Side-chain changes in a minibinder against a Helicobacter HIT family hydrolase

The starting design is a helical minibinder of 76 residues with no reliably predicted position on its target, a HIT family hydrolase from Helicobacter (possibly one domain of it). All structures and binding effects described here are computed, not measured in a laboratory.

Target sequence: MDILYGPWREAYFTSECSECVFCDIVNSPLNDEINKVVFRNNDLFIVMNKYPYTPGHILIIPNMHIDSPEKLPKDIWLNMCSIAQDSMNILYEYGASGINMGMNIKSAAGAGIPKHLHLHLLPRWNGDTNFITTIGNTRSYGVNFDDIYKRIKILANKYLSTTKNTP

Starting design: GEELIEELFAVLEKLSEEELEKVGNDEEAFNLYVKMLEIPQEMDENYASEEERKEYEREFYYYLEEFKKRIEEILN

Each design is made from, and compared with, the best one so far, called the parent sequence.

The first design makes F67R in binder helix 4, where Phe67 has no assignable contacts. If tested, it should come out behind the parent sequence, which is retained. The binder still has no settled position, so contacts cannot explain the result.

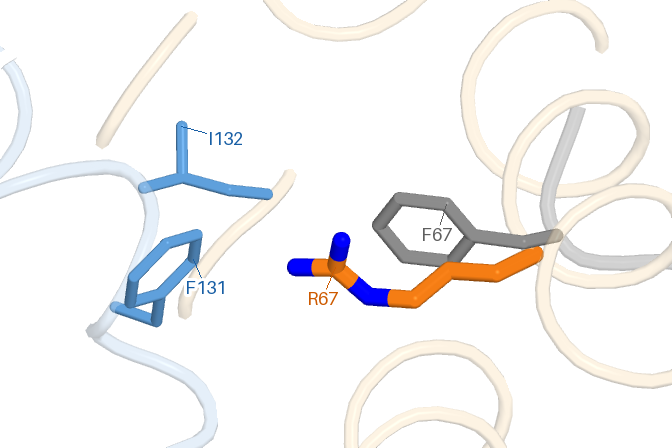
F67R near target Phe131 and Ile132, with the old binder laid onto the new pose, the old side chain gray, the new one orange and target residues blue. Each close-up shows one of several predicted models, with close polar atoms joined by dashes; some don't hold up in repeat predictions, and the text doesn't count them.

I5V shortens Ile5 in binder helix 1, also without assignable contacts. Association with the target is predicted to be favored over the parent sequence, and the change is kept. The binder now has a defined position, with its Val5 against target Tyr51. The smaller branched side chain may fit better beside that ring.

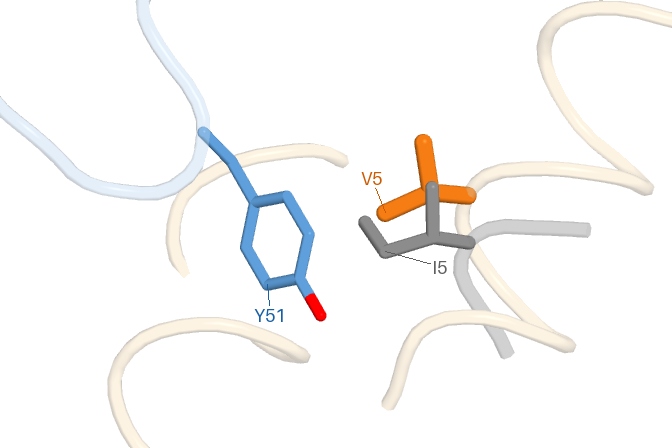
I5V beside target Tyr51.

The next design combines N25F in helix 2 with D44K in helix 3. Binder Asn25 touches target Gly127 and Asp128, hydrogen bonding to the latter's backbone, while binder Asp44 forms a salt bridge with target Lys50 and a hydrogen bond with target Tyr51. Predicted binding deteriorates sharply, and both changes are dropped. No reliable placement remains. Lost polar bonds and repulsion between the lysines are plausible causes.

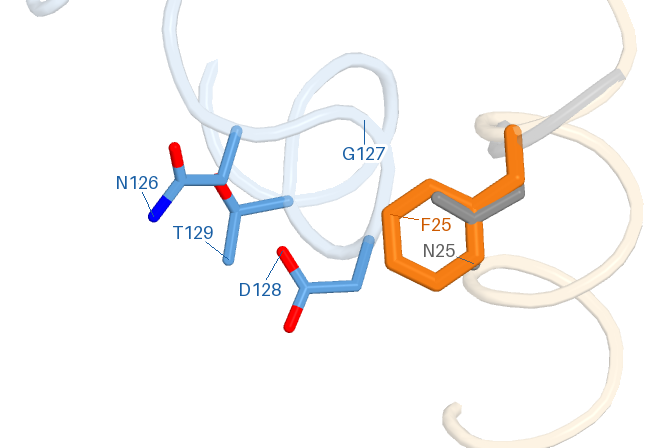
N25F, laid onto the earlier design's pose, beside target Gly127 and Asp128.

E21V and E38D alter binder Glu21, which lies against target Asp128 and Ile132, and binder Glu38, which touches and hydrogen bonds to target Tyr53. This design should come out level with the parent sequence, which stays. Binder Val21 keeps only target Asp128, while binder Asp38 preserves both interactions, suggesting that a shorter acid suffices.

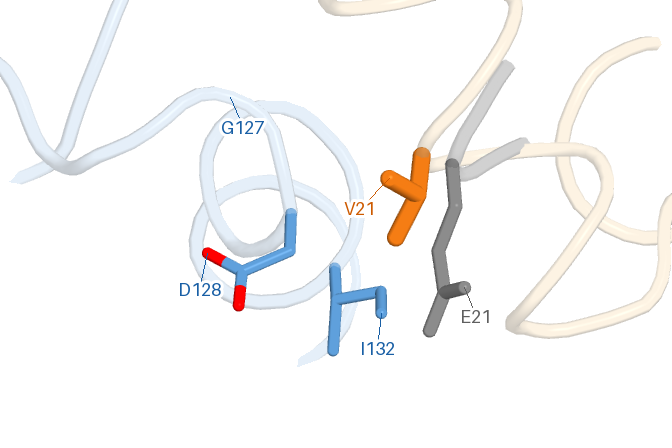
E21V near target Gly127, Asp128 and Ile132.

Y33W enlarges binder Tyr33 in helix 3, which contacts target Tyr53 and Phe131 and hydrogen bonds to the Tyr53 backbone. Modelled association is on par with the parent sequence, and tyrosine stays. Tryptophan keeps the bond and touches target Phe131 and Ile135, although binder Leu20 loses target Ile132. Either hydrogen-bonding aromatic appears to serve.

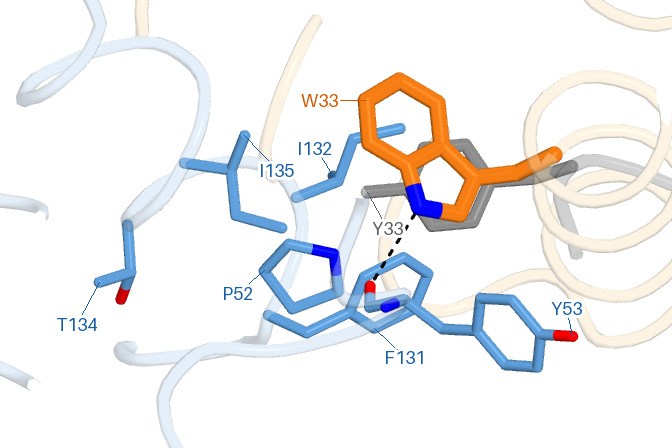
Y33W among target Tyr53, Phe131 and Ile135.

Y33L puts leucine in place of the same tyrosine, between target Tyr53 and Phe131. Computed binding deteriorates, and the change is discarded. The binder can no longer be placed with confidence. Leucine lacks the ring and hydrogen-bond donor that tyrosine and tryptophan share, so hydrophobicity alone seems insufficient.

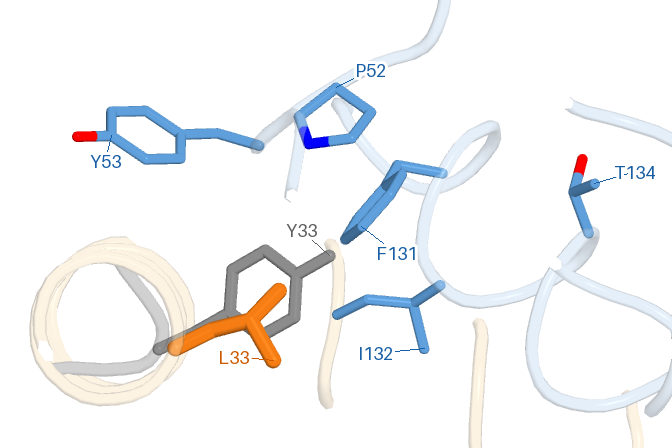
Y33L near target Tyr53, Phe131 and Thr134.

F9Y, V34A and E38D come together. Binder Phe9 rests on target Ile135, and binder Val34 and Glu38 meet target Tyr53. In a test, this design should finish ahead of the parent sequence, and all three changes carry forward. Each new residue keeps its predecessor's contacts. Elsewhere, binder Phe30 gains target Leu122, and binder Asp44 loses its bond to target Tyr51. Subtle repacking may be responsible, but no single change can be credited.

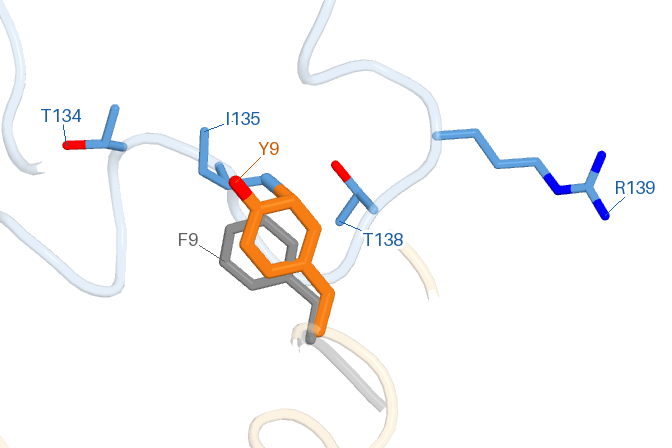
F9Y near target Ile135, Thr138 and Arg139.

L20I and F30Y alter binder Leu20, which touches target Ile132, and binder Phe30, which sits among target Tyr53, Thr54, Leu122, Arg124 and Phe131. Association is predicted to be disfavored relative to the parent sequence, so neither is kept. Binder Ile20 meets target Phe131, and binder Tyr30 retains only target Arg124 and Phe131. The added hydroxyl may fit poorly in this partly hydrophobic site, though its effect is not isolated.

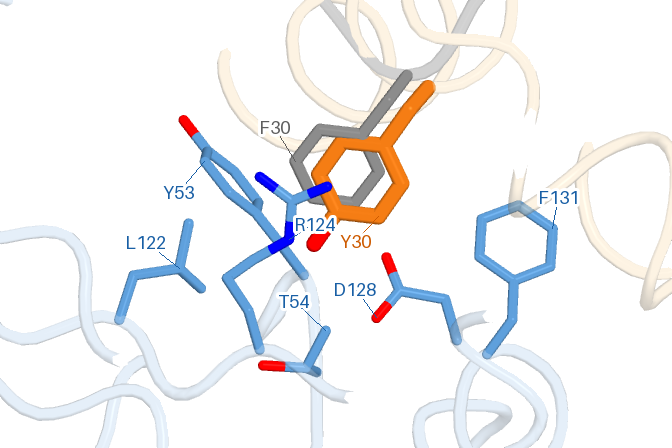
F30Y among target Tyr53, Leu122, Arg124 and Phe131.

L20K and E21V change neighbors in binder helix 2, where Leu20 touches target Ile132 and Glu21 now touches target Thr129. Predicted binding improves, and both are adopted. Binder Lys20 keeps target Ile132 and makes a backbone hydrogen bond with target Asn130, while binder Val21 meets target Asp128. Binder Leu12 and Val23 also reach target Ile132, suggesting closer seating. E21V brought no gain earlier, but in a different background.

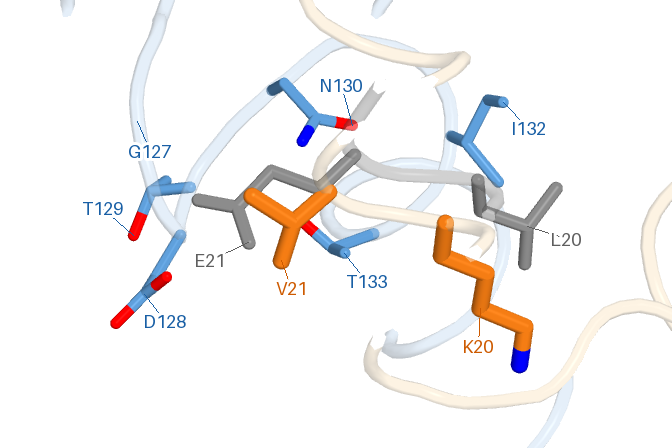
L20K and E21V beside target Asp128, Thr129, Asn130 and Ile132.

Another design carries L12I, A29Y, P40V and Q41R. Binder Leu12 touches target Ile132, binder Ala29 grazes target Phe131, and binder Pro40 and Gln41 lie against target Tyr51. That glutamine also hydrogen bonds to target Asn49 and the Tyr51 backbone. If tested, the design should fall far behind the parent sequence, which stands. It has no dependable position, possibly because the larger side chains crowd the interface.

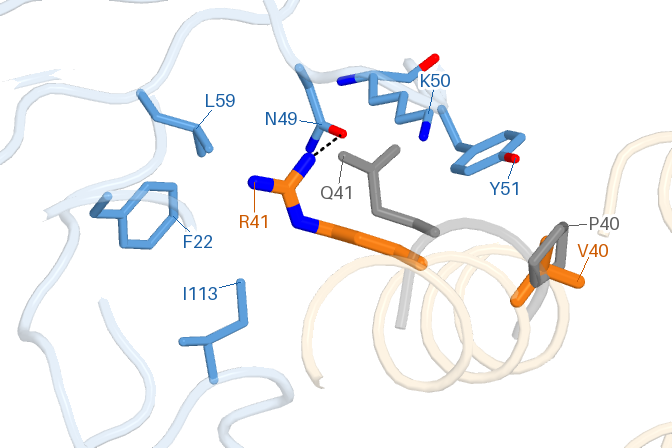
Q41R and P40V near target Asn49, Lys50 and Tyr51.

Y61D replaces binder Tyr61 in helix 4, which has no persistent target contact. Computed association is disfavored, and tyrosine stays. Aspartate makes no lasting contact either, yet binder Lys20 loses its bond to target Asn130, and binder Asn25 loses interactions with target Asn126 and Gly127. An indirect effect through the binder's fold is possible.

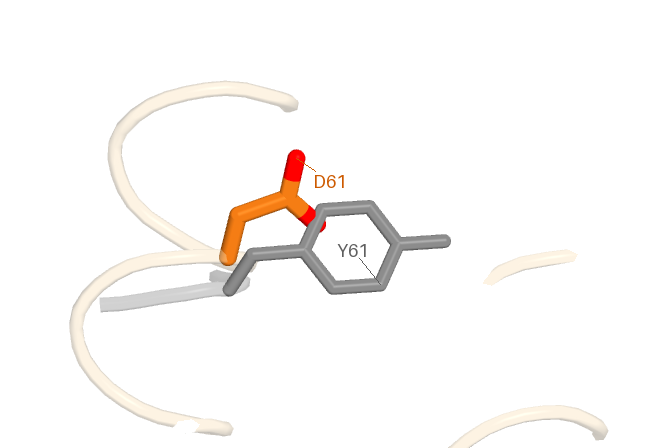
Y61D, with no target residue close enough to be drawn.

M36L, P40A, Q41T and E45W all fall in binder helix 3. There, Met36 has no steady partner, Pro40 touches target Tyr51, Gln41 bonds to target Asn49 and Tyr51, and Glu45 touches target Val21 and Ile113. Modelled binding improves greatly, and this becomes the parent sequence. Binder Trp45 contacts target Val21, Phe22, Asn49, Lys50, Leu59 and Ile113. On the binder, Leu36 remains uninvolved, Ala40 keeps its contact, and Thr41 gives up the hydrogen bonds. Filling a largely hydrophobic pocket with an indole is a likely explanation, although the four changes are not separated.

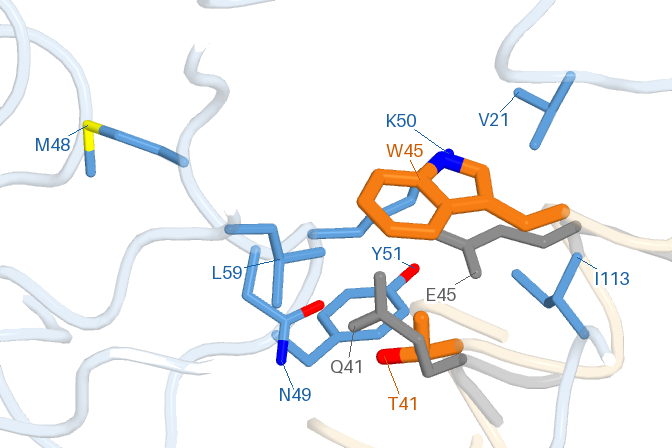
E45W and Q41T among target Val21, Asn49, Lys50, Tyr51, Leu59 and Ile113.

G24A adds a methyl group to binder Gly24 in helix 2, which only brushes target Gly127 and Phe131. The design should come out far behind the parent sequence and is set aside. Alanine presses on target Phe131 and Ile132, while binder Val21, Tyr33 and Phe67 lose target Ile132, Thr134 and Phe131, respectively. Glycine probably permits a close approach that even a methyl obstructs.

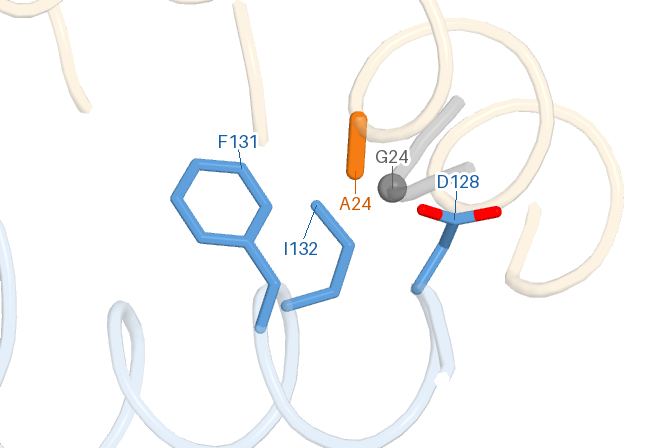
G24A beside target Asp128, Phe131 and Ile132.

E2L, E17Q, K20Q and Y47I are made together. Binder Glu2 has a backbone hydrogen bond with target Tyr51, binder Glu17 grazes target Ile132, and binder Lys20 touches target Ile135. Tyr47, in a binder loop, contacts target Glu19 and Val21 and hydrogen bonds to target Asp24. Association is expected to be disfavored, and none is retained. Binder Leu2 adds target Tyr141 and binder Gln20 engages target Phe131 and Ile132, but binder Gln17 and Ile47 lack steady contacts. Losing the tyrosine's interactions may outweigh the gains.

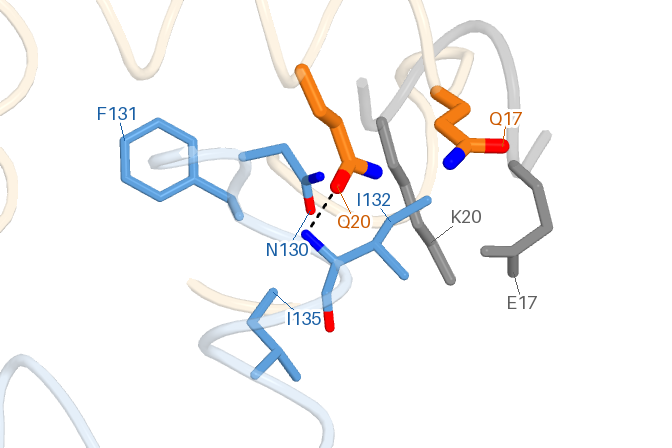
K20Q and E17Q near target Phe131, Ile132 and Ile135.

D44N removes the charge of binder Asp44, which pairs with target Lys50 and again hydrogen bonds to target Tyr51. Predicted binding deteriorates severely, so aspartate stays. Asparagine still touches the lysine, but the salt bridge and hydrogen bond vanish and the binder shifts. Since size hardly changes, the carboxylate is probably what matters.

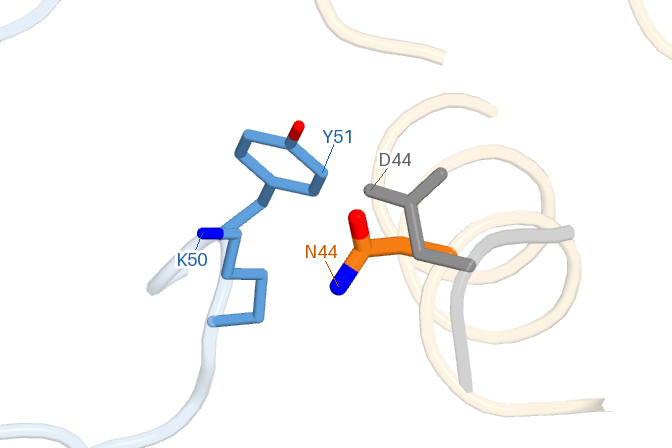
D44N beside target Lys50 and Tyr51.

V21M, A34I and T41Y enlarge three binder residues: Val21 on target Ile132, Ala34 on target Tyr53, and Thr41, which skims target Asn49, Lys50 and Tyr51. If tested, this design should trail the parent sequence by a wide margin, and it is not kept. The first two positions retain their partners and binder Tyr41 meets target Tyr51 and Ile113, but binder Asp44 no longer rests against target Lys50. The added bulk may disturb the seating of helix 3.

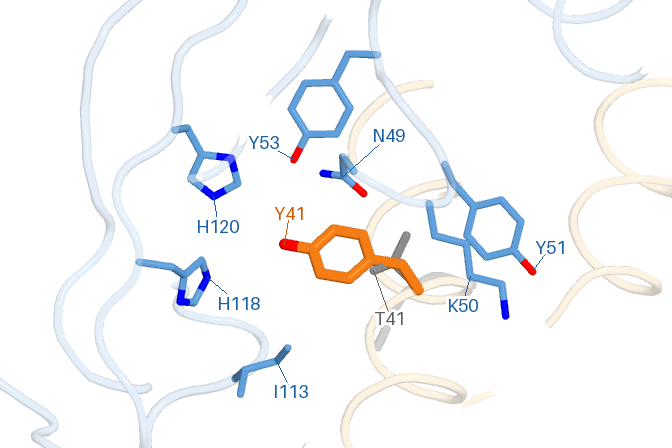
T41Y near target Asn49, Lys50, Tyr51 and Ile113.

D38I and W45N replace binder Asp38, hydrogen bonded to target Tyr53, and binder Trp45, in the pocket around target Phe22 and Leu59. Modelled association is strongly disfavored, and both are dropped. The new side chains make only glancing contact, and the binder shifts. The vacated pocket and the missing hydrogen bond could each contribute.

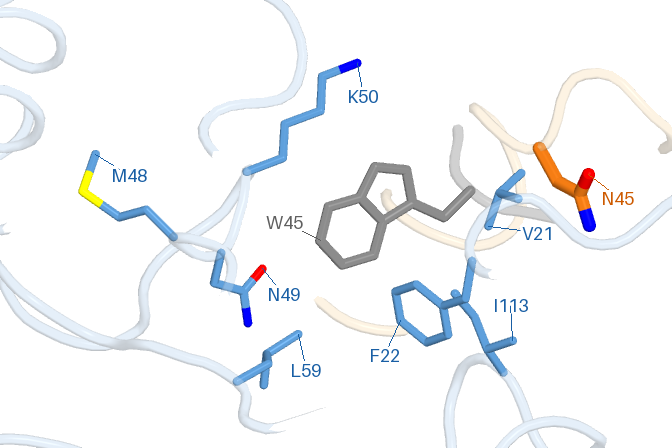
W45N among target Val21, Phe22, Leu59 and Ile113.

V5L and L12V alter binder helix 1, where Val5 touches target Tyr51 and Leu12 touches target Phe131 and Ile135. Computed binding deteriorates, leaving the parent sequence in place. Binder Leu5 keeps its partner, but binder Val12 reaches only target Ile132, and binder Val21, Val23 and Tyr33 lose contacts along that target helix. Position 12 may need leucine's reach, while position 5 may again prefer the smaller side chain.

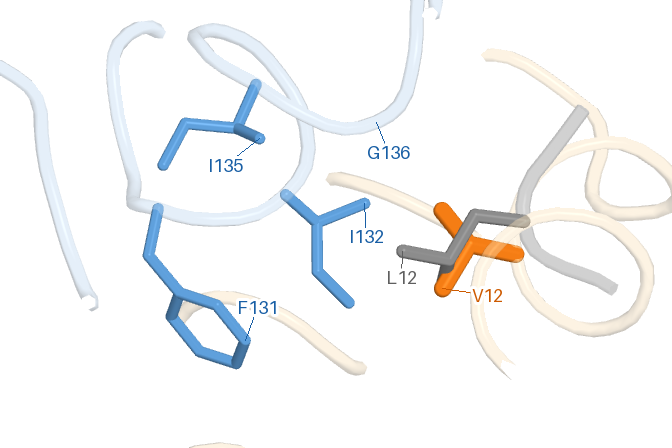
L12V near target Phe131, Ile132 and Ile135.

The best design overall carries I5V, F9Y, L20K, E21V, V34A, M36L, E38D, P40A, Q41T and E45W. It has a confidently modelled interface and is predicted to bind far better than the starting design.

Final sequence: GEELVEELYAVLEKLSEEEKVKVGNDEEAFNLYAKLLDIATEMDWNYASEEERKEYEREFYYYLEEFKKRIEEILN

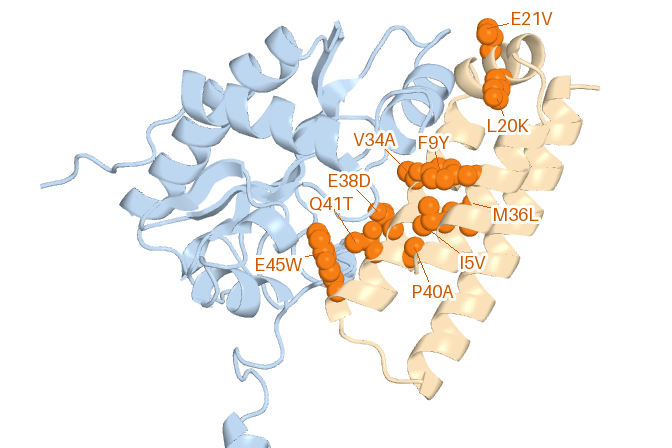
The whole final complex, with the target pale blue, the binder pale orange and side chains that differ from the start as orange spheres.

The predictions favor a binder whose helix 3 lies along the target loop from Asn49 to Thr54. On that helix they favor a hydrogen-bonding aromatic at position 33 and aspartate at 44 opposite target Lys50, both supported by single changes. Combined changes suggest tryptophan at 45 for the hydrophobic pocket, phenylalanine at 30, an acid at 38 for target Tyr53, compact residues at 34, 40 and 41, and tyrosine at loop position 47. Elsewhere on the binder, the predictions favor valine at 5 against target Tyr51, glycine at 24 and, less certainly, leucine at 12 beside the target helix bearing Phe131 and Ile132. They disfavor neutralizing position 44, placing leucine at 33, adding bulk where the two proteins approach closely, and exchanging the binder's helix 4 aromatics at 61 and 67 for charged residues.